# Editing a nanobody against Avd

The target is the diversity-generating retroelement protein Avd from Chloroflexota.

Target sequence, possibly one domain of the protein: MSESPIFVKTYDLIQWLLPRTLKFSREYRFALAVPIQNHAFALQRCLIEAARANEKRETAYHLRQADVELTLLRYKIRLSRDLRVLNFQGYEHAGRLIDEVGRLLGGWMKQRGVDDAKAS

Starting nanobody, numbered sequentially rather than by an antibody scheme: QVQLVESGGGLVQAGGSLRLSCAASGSISRFYVMGWYRQAPGKQREVVATSDRNGYTEYADSVKGRFTISRDNDKNTVDLQMNNLKPEDTADYYCRAAEEPGIFRLISYWGQGTQVTVSS

This is the structural model for those sequences.
Amino acid sequence: MSESPIFVKTYDLIQWLLPRTLKFSREYRFALAVPIQNHAFALQRCLIEAARANEKRETAYHLRQADVELTLLRYKIRLSRDLRVLNFQGYEHAGRLIDEVGRLLGGWMKQRGVDDAKAS
Amino acid sequence: QVQLVESGGGLVQAGGSLRLSCAASGSISRFYVMGWYRQAPGKQREVVATSDRNGYTEYADSVKGRFTISRDNDKNTVDLQMNNLKPEDTADYYCRAAEEPGIFRLISYWGQGTQVTVSS
């Protein structure tokens, strides 16, 4: 099976985030820039693991972990904007990239019967 | 639904001033960000100025020092004071309000626009 668009869009997100987070002010480098980068790479790892999984339960687990990482990424991007570390145009662009990955992730989860519409 | 109504546009000589006003149909304190955007004929819409809910403002480089954005939560208005106007400021000016009902979704409302023409 050819690689799905989610891997392309996740790579695009990482490629944008790395240089942008390197421009964060020094006081937020370790509190925000590095954790944001780590969430983006962890998201990518979870998606790869989901694609390589042999069983539905394992696939579901990794997709849920990917969703957690994407959610944490969104929170830290929002915080970066609220603290004025990221300007509004950057926040909007990051949001668009994250939303595209999220849409594709949601479709994959629905296709595999992974549904967190009633998250507790 | 949120309605945004712009006013204050018109024809002005270069070096002159105009004040644009954007009146919202409800409380503006709910919006994550409000701002002014502009679109010249044949060009893409661009940001001019934004004011977030914490009172932080950001400006396009081309208008810094000449334009001032302000919010009035009591009157539910967002104004753009434009000083030392130049012919390149000629455009349709649009008010935008953006809310984030969930941390993952930015919903924007736009006004119909007001025309600003700066003659030399």

Every structure and every effect on binding described here is a computed prediction, not a measurement.

## 1. Asp52Tyr + Arg53His

What happens when two charged residues in the binder's CDR2 become rings, with Asp52Tyr + Arg53His? By the model, this mutant is about as likely to bind as the parent sequence, the best design so far, which stays in place.

Asp52 forms a salt bridge with target Arg81, whereas Tyr52 rests against target Phe88 and hydrogen-bonds to its backbone. Arg81 also loses binder Glu58 but gains binder Tyr32 and Glu100 as partners, so the changes may cancel. Neither residue at position 53 makes a lasting contact.

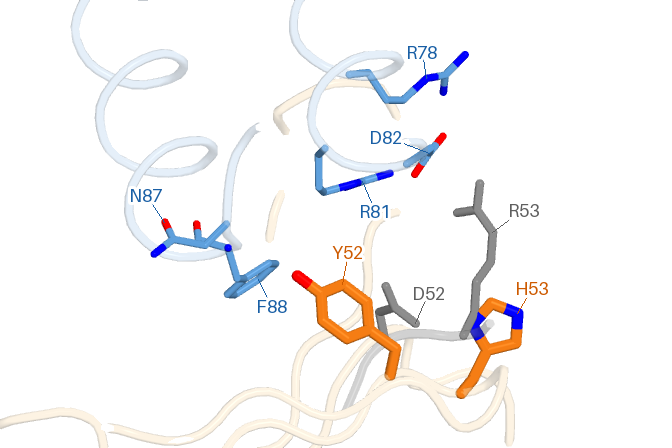
Asp52Tyr + Arg53His, with old side chains in gray, new ones in orange, and target residues, including Arg81 and Phe88, in blue. Dashes in these pictures mark polar contacts in a single prediction; some don't hold up in repeat predictions, and the text doesn't count them.

## 2. Tyr32Pro

How does CDR1 respond to Tyr32Pro? The model makes binding less likely, and the edit is dropped.

Tyr32 lies against target Arg78, Phe88 and Tyr91. Proline offers much less surface and restricts the backbone. Either could matter, but the mutant cannot be placed reliably on the target, so its contacts are unknown.

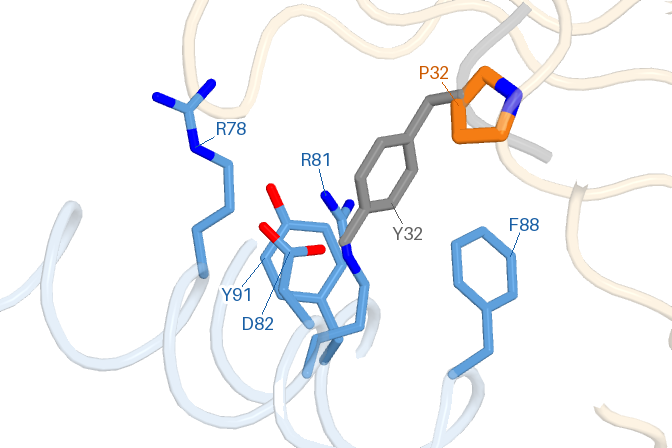
Tyr32Pro beside target Arg78, Phe88 and Tyr91.

## 3. Glu58Asp

Does shortening a CDR2 acid by one carbon, Glu58Asp, make a difference? The predicted chance of binding hardly moves, and Glu58 stays.

Glutamate pairs with target Arg81, touches Asn87 and hydrogen-bonds to the backbone of Phe88. Aspartate scarcely reaches any of them. A new hydrogen bond from binder Tyr32 to Arg81 may partly compensate.

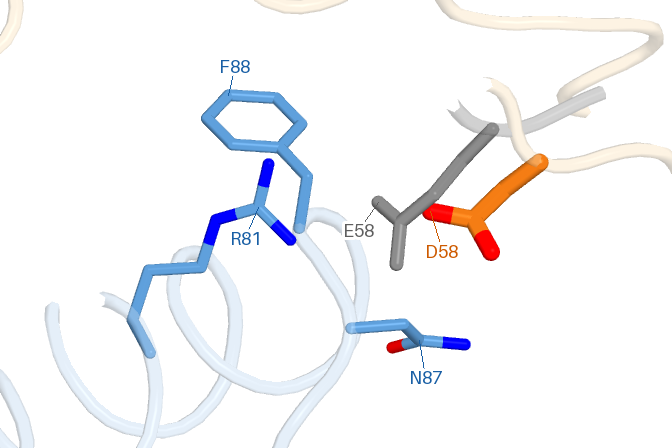
Glu58Asp with target Arg81, Asn87 and Phe88.

## 4. Thr50Asn + Asp52Trp

What about an amide and a double ring in CDR2, Thr50Asn + Asp52Trp? This mutant is far less likely to bind, by the model, and is set aside.

In the parent sequence, Thr50 only grazes target Phe88, while Asp52 pairs with target Arg81. The mutant has no dependable placement. Since tyrosine is tolerated at 52, losing the charge seems an insufficient explanation. Tryptophan may be too bulky, though Asn50 could also contribute.

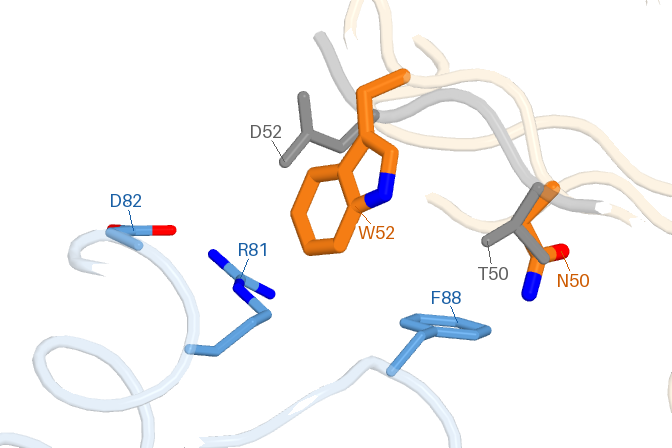
Thr50Asn + Asp52Trp near target Arg81, Asp82 and Phe88.

## 5. Asp52Trp + Tyr56Glu

And if that tryptophan comes with a new CDR2 acid, as Asp52Trp + Tyr56Glu? Binding again becomes far less likely in the model, so neither edit is kept.

The edits remove both the acid that pairs with target Arg81 and the ring that leans on target Arg84, and no trustworthy complex emerges. Suspicion of Trp52 grows, but neither mutant isolates it.

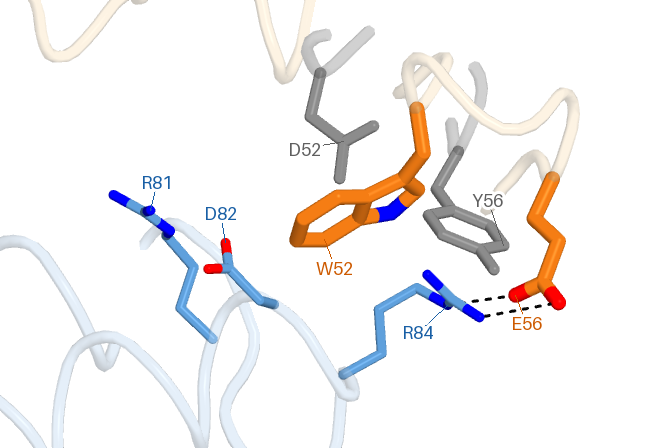
Asp52Trp + Tyr56Glu with target Arg81, Asp82 and Arg84.

## 6. Tyr56Ala + Leu106Glu

What follows from trimming a CDR2 ring and adding a CDR3 charge, Tyr56Ala + Leu106Glu? The model finds this mutant much less likely to bind, and the parent sequence stands.

Tyr56 normally contacts target Arg84, and Leu106 sits against target Phe88. The new arrangement is uncertain. Burying a carboxylate beside a hydrophobic ring is plausibly costly, but that cannot be separated from losing the tyrosine.

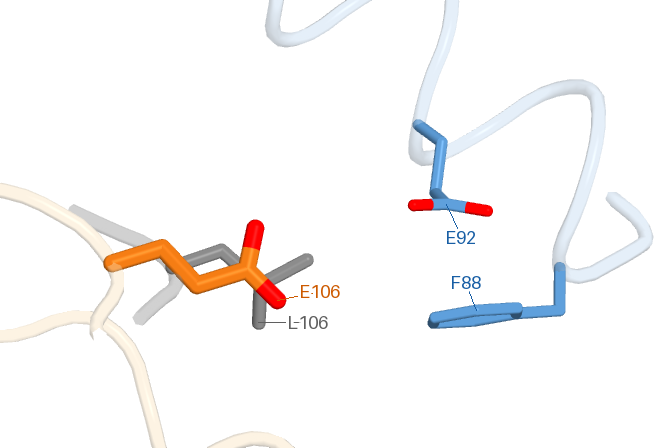
Leu106Glu near target Phe88 and Glu92, with the mutant overlaid on the earlier design's pose.

## 7. Tyr32Trp

How does a larger aromatic fare in CDR1, with Tyr32Trp? It leaves the nanobody less likely to bind, by the model, and is not adopted.

Tryptophan might fit poorly where tyrosine meets target Arg78, Phe88 and Tyr91, though there is no reliable structure to show this. Aromatic character alone appears insufficient here.

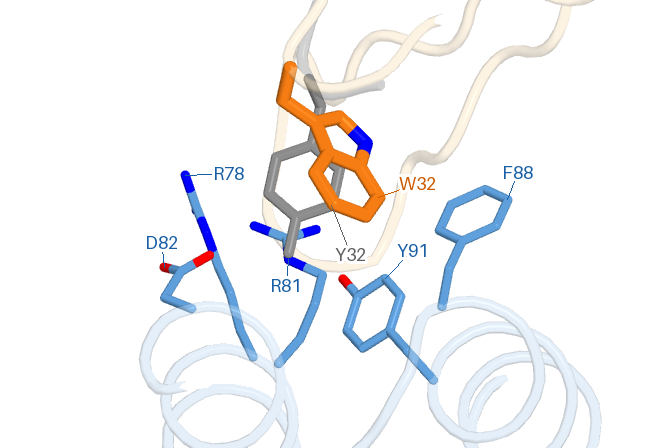
Tyr32Trp among target Arg78, Phe88 and Tyr91.

## 8. Phe104Leu

What if a CDR3 ring gives way to a branched chain, Phe104Leu? By the model, the mutant is more likely to bind, and it becomes the parent sequence.

Phe104 contacts only target Arg74. Leu104 keeps that contact, adds target Ile77, Tyr91 and Gly95, and hydrogen-bonds through its backbone to Tyr91. Leucine seems to settle against the helices, where glycine leaves room, better than a rigid ring can. Binder Ile103 also gains contact with Arg74, while binder Arg105 comes close to that like charge.

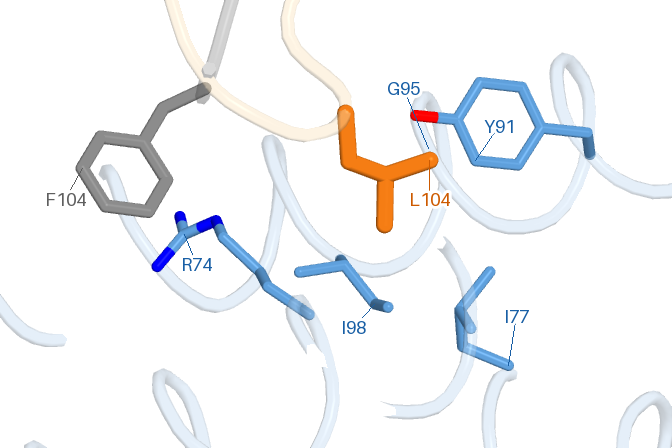
Phe104Leu with target Arg74, Ile77, Tyr91 and Gly95, with the old binder overlaid on the new pose.

## 9. Asn54Asp

What does a change of charge at nearly constant size do in CDR2, with Asn54Asp? It makes binding more likely in the model, and the edit is carried forward with Leu104.

Asn54 only brushes Arg84, in a target loop, whereas Asp54 forms a salt bridge with it. Because the shapes are so similar, charge pairing is the probable reason.

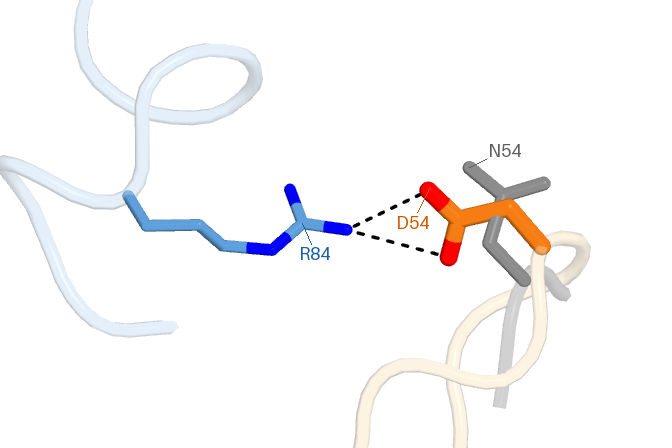
Asn54Asp beside target Arg84.

## 10. Asp52Tyr + Ile103Leu

How does the updated parent sequence take Asp52Tyr + Ile103Leu, in CDR2 and CDR3? The modelled likelihood of binding is essentially unchanged, and neither edit is retained.

Asp52 now bridges to target Arg81 and Arg84. Tyrosine trades these bridges for packing against Arg81 and a hydrogen bond to the backbone of target Phe88. Leu103 touches target Arg74, Tyr75 and Arg78 just as isoleucine does. Elsewhere, binder Leu104 loses its backbone hydrogen bond while binder Arg105 no longer crowds Arg74, among shifts that may balance out.

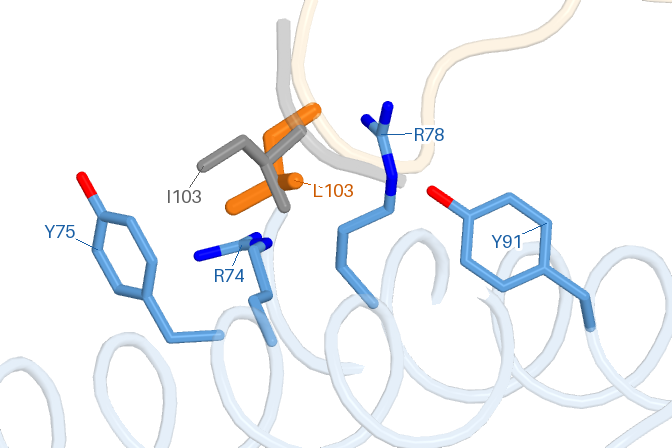
Ile103Leu with target Arg74, Tyr75, Arg78 and Tyr91.

## 11. Tyr32Thr

What if CDR1 keeps a hydroxyl without the ring, through Tyr32Thr? The model judges this mutant less likely to bind, so Tyr32 remains.

Thr32 hydrogen-bonds to target Arg81 but gives up the packing against target Phe88 and Tyr91. Arg81 also loses its salt bridges to binder Asp52 and Glu58, gaining one to Glu100. The new polar contacts apparently do not repay those losses.

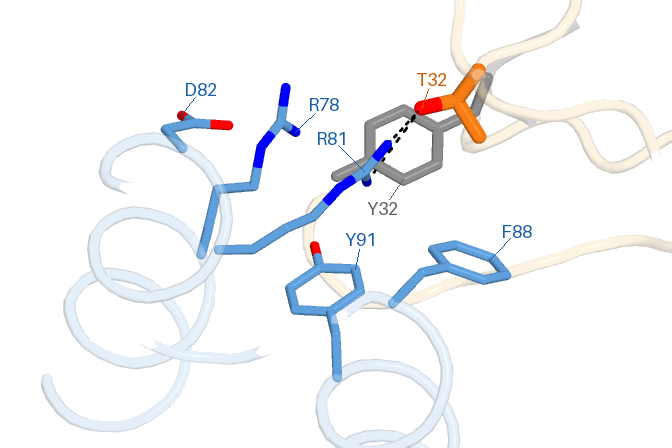
Tyr32Thr near target Arg81, Phe88 and Tyr91.

## 12. Arg96Gly + Arg105Tyr

What comes of replacing two CDR3 arginines, Arg96Gly + Arg105Tyr? The predicted likelihood of binding falls sharply, and both edits are discarded.

Arg96 touches target Phe88 and forms a salt bridge with target Glu92, while Arg105 lies against the similarly charged target Arg74. The mutant's position is unresolved. Glycine would erase the bridge and could loosen the loop, making it the more obvious suspect, although Tyr105 may share the blame.

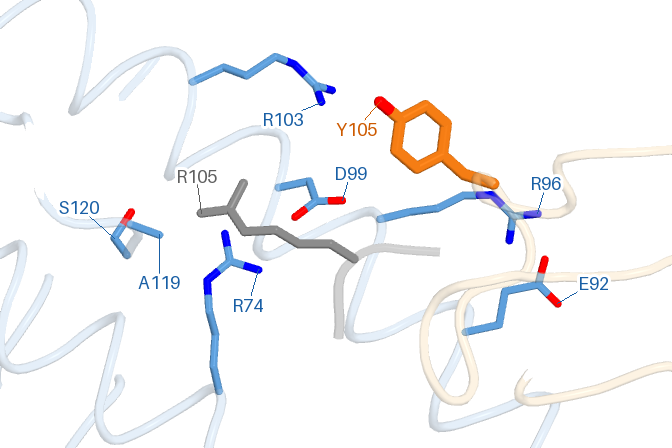
Arg105Tyr with target residues including Arg74 and Asp99, with the mutant overlaid on the earlier design's pose.

## 13. Tyr32Arg + Arg105Ser

What if a positive charge moves from CDR3 to CDR1, through Tyr32Arg + Arg105Ser? Binding is less likely, by the model, and the parent sequence is unchanged.

Arg32 gains a salt bridge to target Asp82, but sits near the positive target Arg81 and lacks tyrosine's contacts with Phe88 and Tyr91. Ser105 leaves target Arg74 and only skims Asp99. Binder Leu104 picks up target Ile98 but loses its hydrogen bond to Tyr91. Losing the ring fits the earlier results at 32, though the edits are not tested apart.

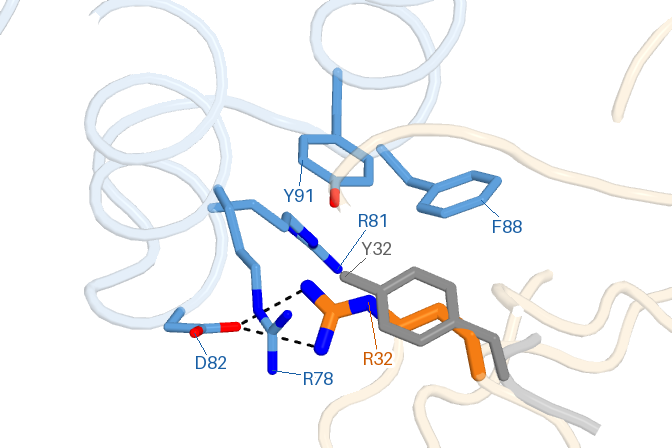
Tyr32Arg with target Arg81, Asp82, Phe88 and Tyr91.

## 14. Tyr32Phe + Ala98Val

How do two more hydrophobic side chains in CDR1 and CDR3 fare, with Tyr32Phe + Ala98Val? The model rates the mutant more likely to bind, and both edits join the parent sequence.

Phe32 preserves the contacts with target Phe88 and Tyr91, so these do not need the hydroxyl. Val98 reaches Phe88, where alanine makes no lasting contact, and the backbone of binder Leu104 gains a hydrogen bond to target Arg74. Fuller burial of Phe88 is a reasonable explanation, but the credit belongs to the pair.

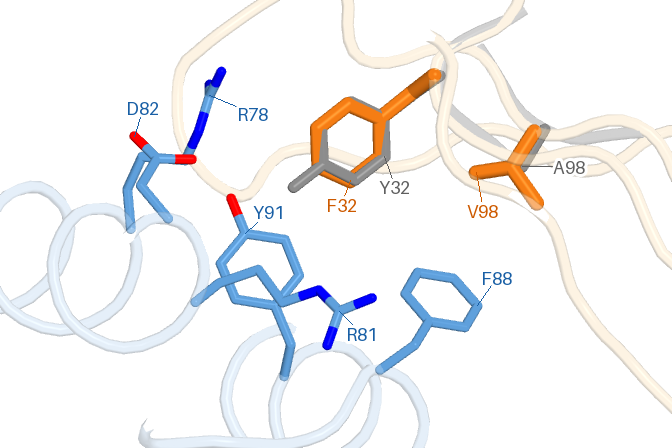
Tyr32Phe + Ala98Val with target Arg78, Phe88 and Tyr91.

## 15. Leu106Val

Does a smaller hydrophobic residue in CDR3, Leu106Val, change anything? This mutant is far less likely to bind, by the model, so leucine stays.

Leu106 spans target Phe88, Tyr91 and Glu92, while valine manages only a faint touch on Glu92. The hydrogen bond from binder Leu104 to target Arg74 disappears too. Hydrophobicity seems not to be enough without leucine's reach.

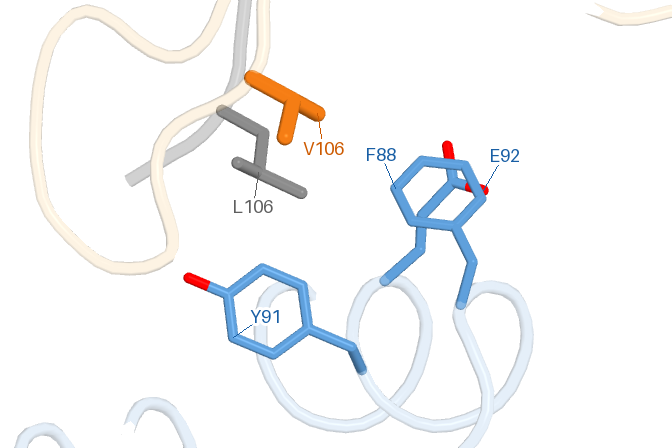
Leu106Val beside target Phe88, Tyr91 and Glu92.

## 16. Arg96Lys

What about exchanging one positive residue for another at the base of CDR3, Arg96Lys? Binding becomes more likely in the model, and the edit is kept.

Lysine maintains the salt bridge with target Glu92. Meanwhile binder Phe32 gains contact with target Arg78, and binder Leu106 loses contact with target Phe88. These small shifts do not clearly explain the gain.

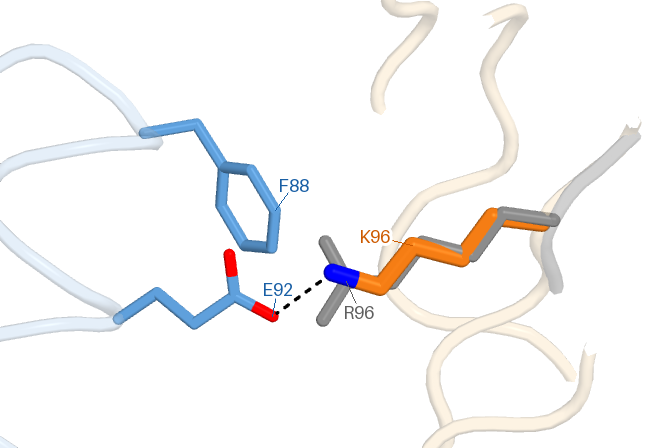
Arg96Lys with target Phe88 and Glu92.

## What does this target want from a binder?

The best design carries Tyr32Phe + Asn54Asp + Arg96Lys + Ala98Val + Phe104Leu. By the model, it is far more likely to bind than the starting nanobody, and its interface is predicted with confidence.

Final sequence: QVQLVESGGGLVQAGGSLRLSCAASGSISRFFVMGWYRQAPGKQREVVATSDRDGYTEYADSVKGRFTISRDNDKNTVDLQMNNLKPEDTADYYCKAVEEPGILRLISYWGQGTQVTVSS

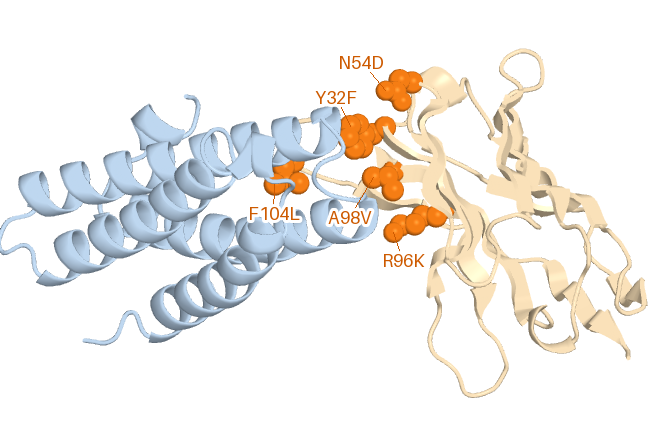
The whole final complex, with the target in pale blue, the binder in pale orange, and side chains that differ from the start as orange spheres.

The predictions favor closely fitted hydrophobic side chains around target Phe88 and Tyr91. On the binder, that means a single aromatic ring at 32, valine at 98 alongside Phe32, leucine at 104 reaching toward target Ile77 and Gly95, and leucine at 106.

Around this core, they favor complementary charges. Binder Asp52, Asp54, Glu58 and Glu100 face target Arg78, Arg81 and Arg84, and a positive residue at 96, preferably lysine, meets target Glu92. Not every bridge appears essential, since mutants with Tyr52 or Asp58 hold level.

They disfavor proline, threonine or tryptophan at binder position 32 and a shortened side chain at 106. Arg32, Trp52, Gly96, Glu106 and the loss of Tyr56 also look worth avoiding, though that evidence comes only from paired edits.